# Side-chain requirements of a nanobody against a Sphingomonas monooxygenase

The target is an antibiotic biosynthesis monooxygenase from Sphingomonas, possibly a single domain of it: MTRWLAPLLLALAPAALAAAEPAKGIVMVGEMIAHPGKGDALYARMQREIPPIPQTKGRRAYEVVRDGKNPDRVVIVEIWDSAEDHAASVKQIDPQAIREVKALMASMKGETFKR

The starting nanobody, numbered sequentially along the chain, is: QVQLQESGGGLVQAGGSLRLSCAASGGTSSINGMAWFRQAPGKAREFAAGISVGFGITDYEDSVKGRFTISRDNAKNTMYLQMNSLKPEDTAVYYCAASTMIFFPLLEPPEGYDYWGKGTQVTVSS

Folding the sequences together gives this model.
Amino acid sequence: MTRWLAPLLLALAPAALAAAEPAKGIVMVGEMIAHPGKGDALYARMQREIPPIPQTKGRRAYEVVRDGKNPDRVVIVEIWDSAEDHAASVKQIDPQAIREVKALMASMKGETFKR
Amino acid sequence: QVQLQESGGGLVQAGGSLRLSCAASGGTSSINGMAWFRQAPGKAREFAAGISVGFGITDYEDSVKGRFTISRDNAKNTMYLQMNSLKPEDTAVYYCAASTMIFFPLLEPPEGYDYWGKGTQVTVSS
Repeated sequence: MTRWLAPLLLALAPAALAAAEPAKGIVMVGEMIAHPGKGDALYARMQREIPPIPQTKGRRAYEVVRDGKNPDRVVIVEIWDSAEDHAASVKQIDPQAIREVKALMASMKGETFKR
Repeated sequence: QVQLQESGGGLVQAGGSLRLSCAASGGTSSINGMAWFRQAPGKAREFAAGISVGFGITDYEDSVKGRFTISRDNAKNTMYLQMNSLKPEDTAVYYCAASTMIFFPLLEPPEGYDYWGKGTQVTVSS
């Protein structure tokens, strides 16, 4: 009696063998501090995103939020399939849009994370 | 302030090669992207190649893809542009540029760059 139930071994192809995917996604988290009293304008400008939504290749999330206690502090979270897709989306931004953001912003800092 | 110094320009025959260097000094920890721009006589300054700090993502203008290679030595804060198979239309002043913007590391518009070198001439003769 050796009808082995071949275990239903579907399934456990290791993620490493299935990892023919060359790269993981990224998460970008940034803080922009507007010039005093410019937080409303900076928030609105960043919500009018520079590349159009929703067809941007590789973008999974774009969130623009404000600090409830400091209206001049704006936080941006972006999730992308790759750093390459993000770089492609921003490389030909309208020069006027760049000048507008820089005029509203006193400082910027942030980090990019691998997933 | 960040200071950028280009070197390696010169005269070369078509089909030849040059390697440009851009040494960055000063407050270099604020740099998130670096690029080479070029300006041919009578033309606007245009993006040629860029590299992000961190992930090392590269981008190239279509006319230089496959002929130019950008790289960066993190320990020396130096960016390089290896230019092969040079053509007369590559004749230009080449400028090193650096960006402090975290969300826009490889912008093609020059407005995205906060620091600029003085430029180095590349001349490709027939």

All structures and outcomes described here are computational predictions, and none has been measured.

## CDR3 and the helix around target I98

Round 1 combines P109->L and G112->F in the binder's CDR3, and the variant ranks worse than its parent, the starting design. In the parent, P109 rests against target P95 and I98, while G112 only grazes target I98 and K102. The variant cannot be placed reliably on the target, so its contacts offer no explanation, and both substitutions are dropped.

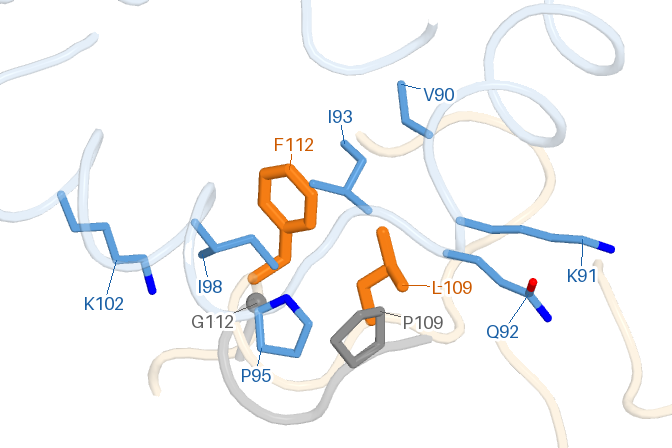
P109->L and G112->F superimposed on the parent's pose near target P95, I98 and K102, with old side chains gray, new ones orange and target residues blue. Throughout, dashed lines are the polar contacts of just the one model drawn; some don't hold up in repeat predictions, and the text doesn't count them.

Round 2 makes F103->P, P109->D and G112->L, which together are predicted to be deleterious. The parent's F103 sits in a pocket formed by target strand residues M28, G30, M32, I76, E78 and M108, and its backbone hydrogen-bonds to target H86. Proline removes the aromatic ring and constrains the backbone, a plausible cost, but the variant has no dependable pose and the three effects cannot be separated.

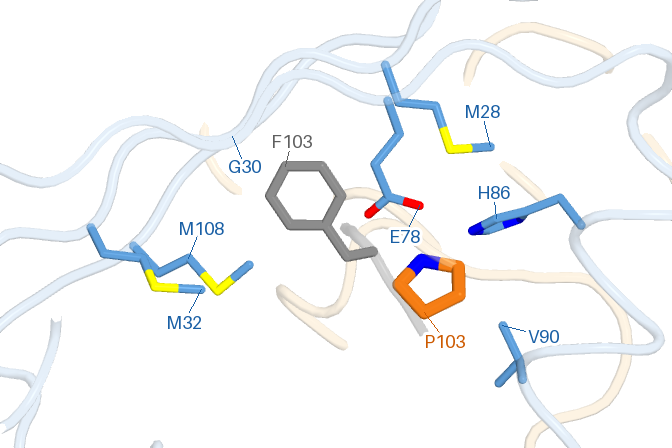
F103->P beside target M28, G30, M32, E78, H86 and M108.

## CDR3 and the target strands

In round 3, I102->F makes the modelled interaction much stronger. Isoleucine touches target M108 and G110; phenylalanine keeps these and extends to target M28, K109 and E111, while binder F104 also gains contact with M108. The broad ring probably covers the strand surface more fully than a branched aliphatic chain can. This variant becomes the parent.

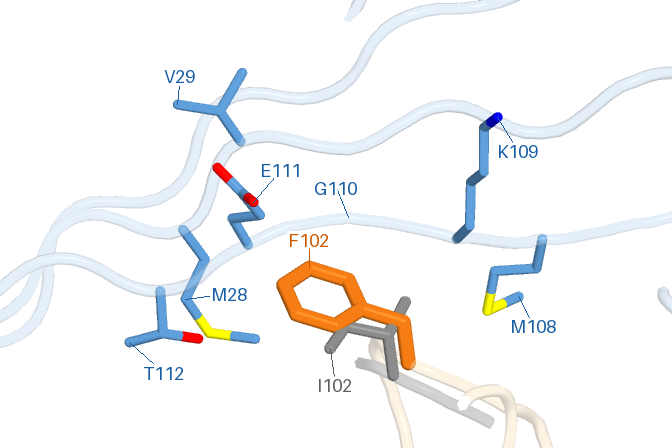
I102->F with target M28 and the stretch from M108 to T112.

Round 4 pairs M101->F with F103->G and scores below the new parent. F101 adds target I98, V101 and M105 to methionine's contacts with K102 and M108. Glycine at 103, however, retains only the backbone hydrogen bond to target H86. The vacated pocket seems to outweigh the extra packing, although neither substitution is tested alone.

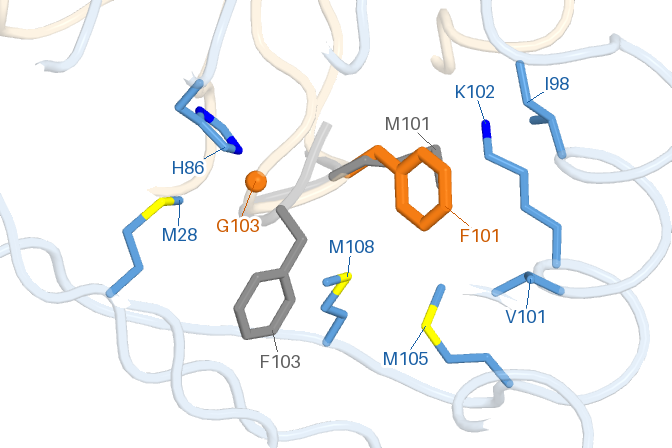
M101->F and F103->G among target M28, H86, I98, V101, M105 and M108.

With F103->N alone, in round 5, the nanobody is predicted to bind more weakly. Asparagine keeps the backbone bond to target H86 and adds a hydrogen bond to target E78, but the ring's packing disappears, and binder F104 loses target M108. A small polar side chain apparently cannot make up for leaving this largely nonpolar pocket unfilled.

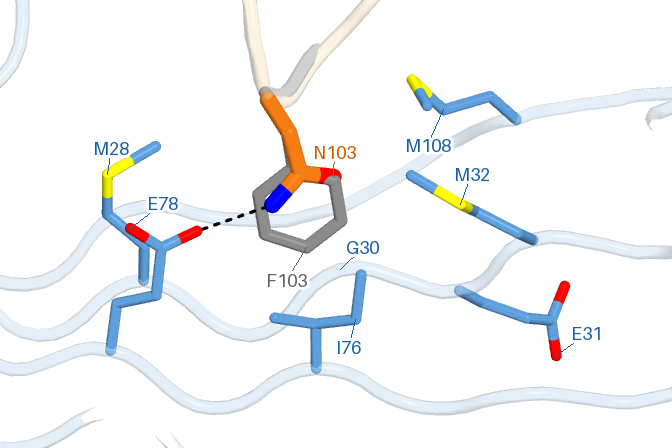
F103->N with target M28, G30, M32, I76, E78 and M108.

Round 6 introduces F103->Y, P109->N and E111->G, and the result ranks far worse. In the parent, binder E111 lies against target P95 and I98, forms a salt bridge with R99 and makes a backbone hydrogen bond to K102. Glycine cannot supply that charge and may loosen the loop. No trustworthy pose emerges, however, so the loss cannot be assigned to any one substitution.

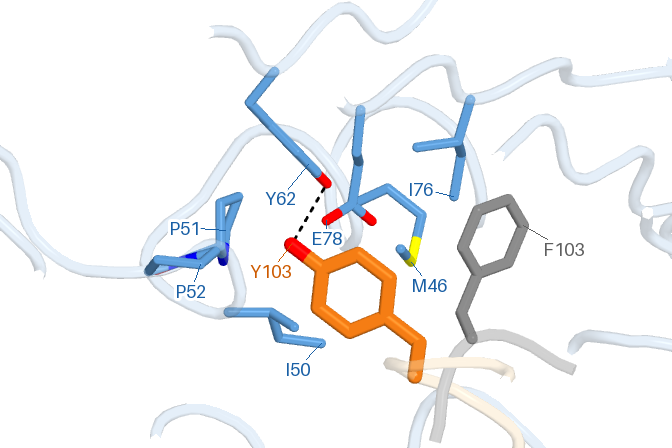
F103->Y shown with target M46, I50, Y62, I76 and E78.

## The helical face around target A83 and A87

Round 7 tests L106->Y, and the modelled interaction gets weaker. Leucine only brushes target A87 and K91, whereas tyrosine settles against A87. Binder F102, F103 and L107 also pick up target G30, M32 and V90, respectively. These gains do not explain the outcome, and leucine stays.

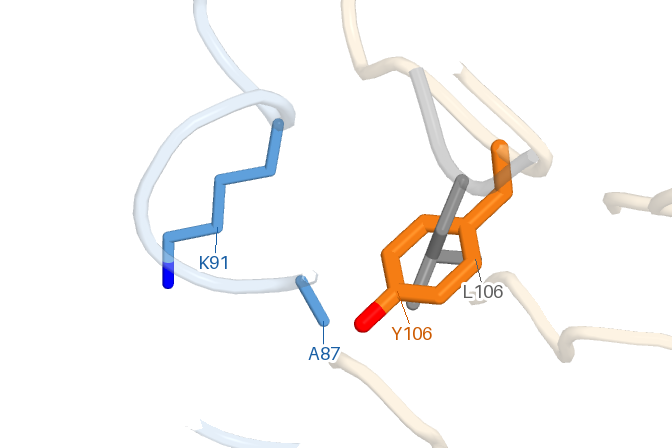
L106->Y next to target A87 and K91.

Round 8 changes CDR2 through F55->T and I57->V, and the pair is predicted to be beneficial. F55 contacts target I26, A83, T112 and K114, of which threonine keeps only A83. Valine preserves isoleucine's packing against target A83 and E84 but gives up A87. Smaller side chains may let the loop sit more comfortably, though the contacts alone do not account for the gain. Both substitutions pass into the parent.

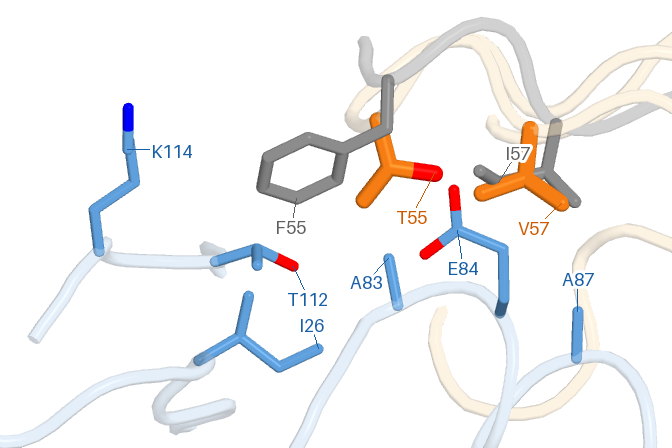
F55->T and I57->V with target I26, A83, E84, A87, T112 and K114.

## The strand pocket and its helical rim

Round 9 applies the reversion F102->I, which scores far below the parent. Isoleucine still reaches target M108, G110 and E111 but loses M28 and K109, and binder F104 no longer meets target M108. This mirrors round 3 and supports the inference that the ring both covers the strands and helps position its neighbours.

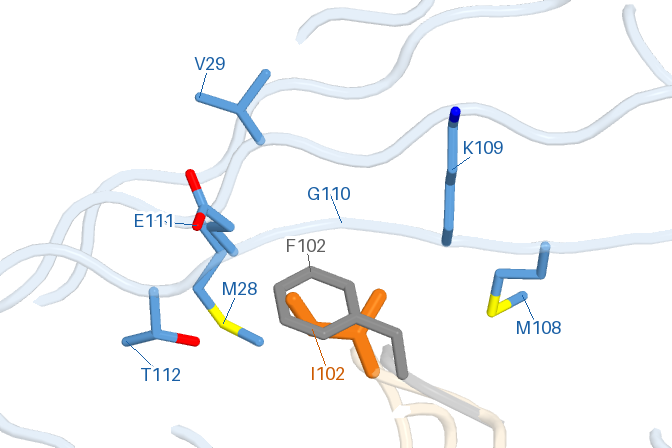
F102->I alongside target M28, M108, K109, G110 and E111.

In round 10, F102->R, F103->P and G112->L give a design predicted to bind much more weakly. It lacks both adjacent rings that lie on the target strands in the parent, and no reliable placement is found. Losing that nonpolar surface is a likely cause, but the individual contributions remain unresolved.

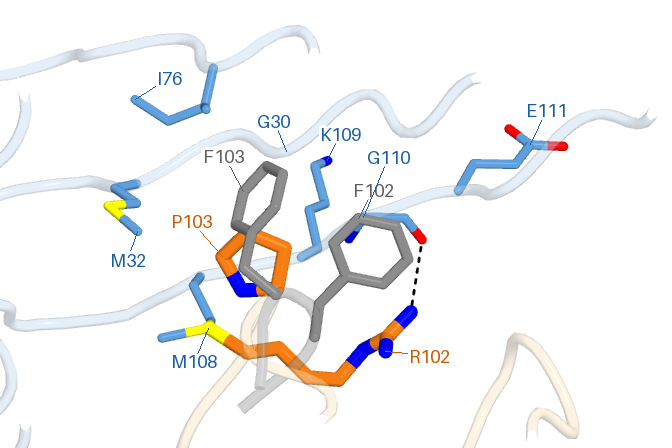
F102->R and F103->P with target G30, M32, I76 and M108 through E111.

Round 11 isolates P109->D, which is predicted to be roughly neutral. Aspartate stays against target P95 and leaves I98, which binder M101 and F104 now touch. Binder L107 exchanges target K91 for V90, and binder E108 loses its hydrogen bonds to target K91 and Q92. Gains and losses appear to balance, suggesting that this substitution alone does not explain round 2. The parent keeps its proline.

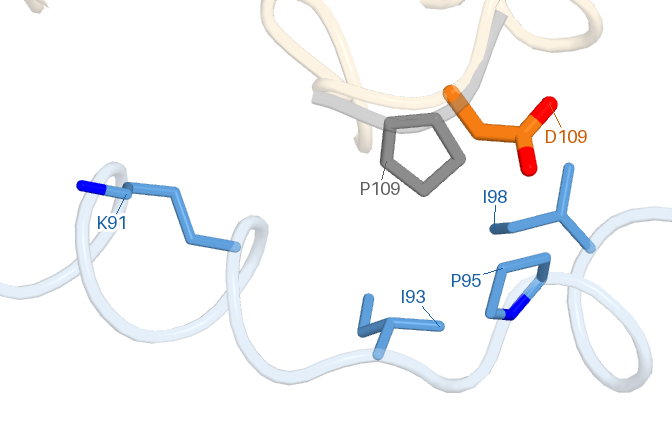
P109->D near target K91, I93, P95 and I98.

Round 12 brings together F103->Q and E111->F, and the modelled interaction becomes far weaker. Glutamine puts a polar amide in place of the pocket-filling ring, while phenylalanine cannot form the salt bridge with target R99. Either could be costly, but the pose is too uncertain to show new contacts.

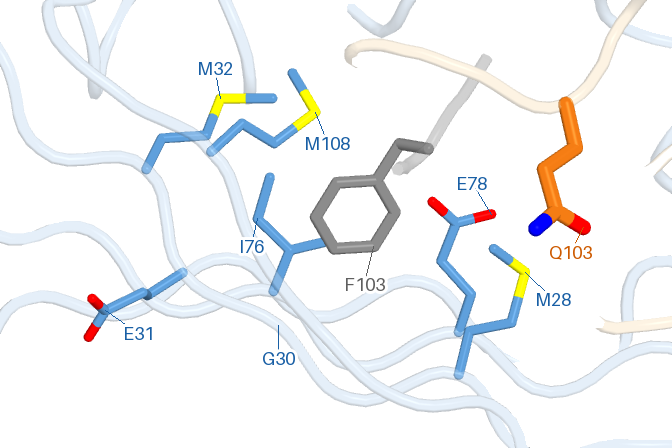
F103->Q overlaid on the parent's pose, with target M28, G30, M32, I76, E78 and M108.

The round 13 variant, carrying F103->V and P109->V, ranks far worse. V103 holds the backbone bond to target H86 but packs only against M108, and V109 retains target P95 without I98. Binder E108 trades its backbone hydrogen bond with target K91 for a salt bridge. Since position 109 tolerates aspartate, the likelier problem is that valine, although nonpolar, is too short for the pocket.

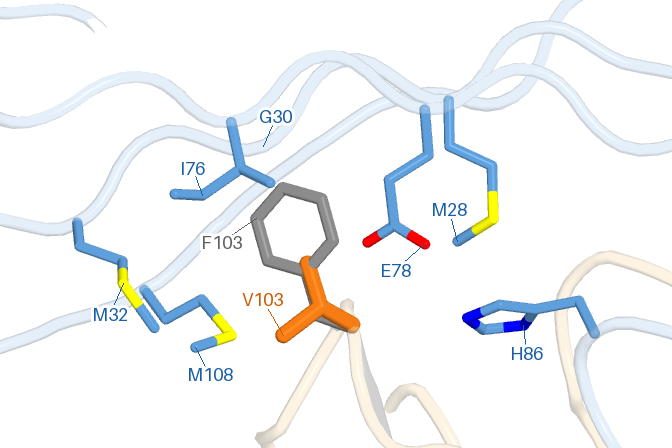
F103->V with target M28, M32, I76, E78, H86 and M108.

In round 14, F103->W with L107->Q is predicted to be strongly deleterious. Tryptophan keeps most pocket contacts, but loses target E78 and leans on H86 without the backbone hydrogen bond. Glutamine finds no stable partner where leucine touches target K91, I93 and I98. The pose also shifts, separating binder V57, F102 and F104 from target E84, K109 and V90, respectively. An oversized ring, the missing leucine or both could be responsible.

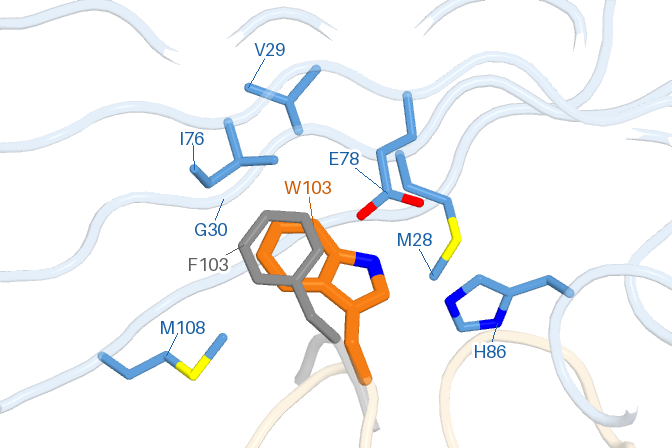
F103->W among target M28, G30, I76, E78, H86 and M108.

## CDR2 beside target A83 and E84

After V57->N, in round 15, the design is predicted to bind far more weakly. Valine sits against target A83 and E84, whereas asparagine merely skims these residues and A87. The two side chains are similar in size, so polarity is the probable cause: an amide is costly to shield from water without a hydrogen-bonding partner.

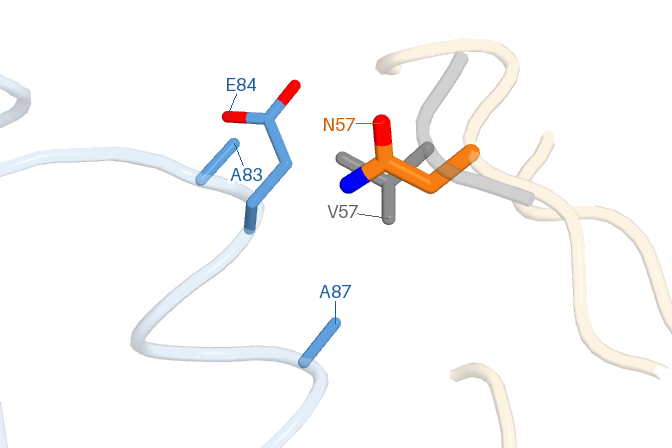
V57->N beside target A83, E84 and A87.

## CDR3 across the strands and helix

Round 16 combines M101->L, F103->Y and G112->L, and the variant is predicted to bind more tightly. L101 preserves methionine's contacts with target K102 and M108. Y103 keeps the ring's packing and the bond to target H86, and adds hydrogen bonds to the backbone of target G30 and I76. L112 packs against target I98 and R99 and makes a backbone hydrogen bond to K102, where glycine hardly engages.

Nearby, binder F104 gains target I98 and V101, and binder P105 gains A87. Binder L107 releases target K91 and I93, and binder E108 loses its backbone bond to K91. No single substitution can take the credit, and all three are carried forward. Y103 and L112 also occur in lower-ranked variants (rounds 2, 6 and 10), which shows why a combination's outcome is no verdict on each member.

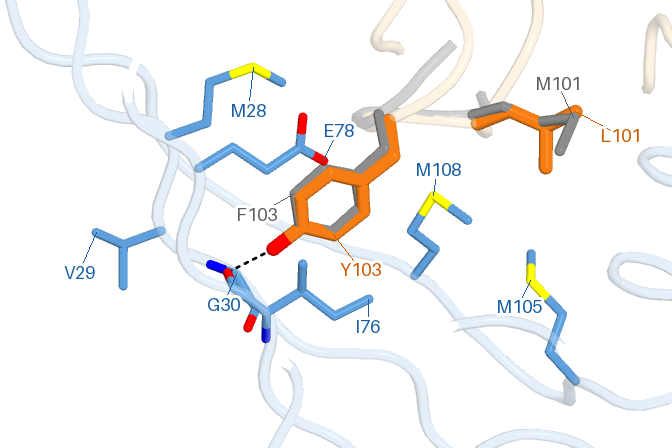
F103->Y and M101->L with target M28, G30, I76, E78, M105 and M108.

## The interface as a whole

The round 16 variant is the best overall and ranks far better than the start, with a confidently predicted interface. It carries F55->T, I57->V, M101->L, I102->F, F103->Y and G112->L.

Its sequence is: QVQLQESGGGLVQAGGSLRLSCAASGGTSSINGMAWFRQAPGKAREFAAGISVGTGVTDYEDSVKGRFTISRDNAKNTMYLQMNSLKPEDTAVYYCAASTLFYFPLLEPPELYDYWGKGTQVTVSS

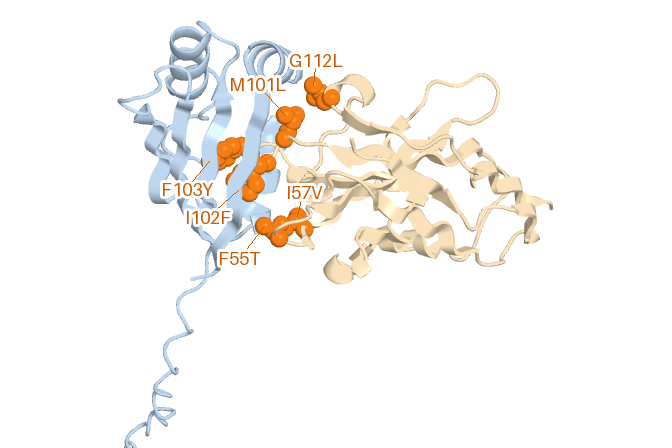
The whole final complex, with the target pale blue, the binder pale orange and side chains that differ from the start as orange spheres.

The predictions favor a run of aromatic residues in CDR3. Phenylalanine at binder position 102, covering target M28 and M108 through E111, has the clearest support. Position 103 suits phenylalanine or tyrosine, which fill the strand pocket, with tyrosine also bonding to the target backbone. Binder F104, never varied, lies against a nonpolar patch that includes target I50, V90 and I98.

Around this core, the favored design has leucines at 101 and 112, threonine at 55 and a small nonpolar residue at 57. It also keeps binder D59, E111 and D114 paired with target K91, R99 and K102, although none of these salt bridges is tested in isolation. Position 109 accepts proline or aspartate.

The predictions argue against isoleucine at 102, asparagine at 57, tyrosine at 106 and small or nonaromatic polar residues at 103. Less certainly, since the evidence comes from combinations, they also disfavor arginine at 102, tryptophan at 103, glutamine at 107 and removal of the acid at 111.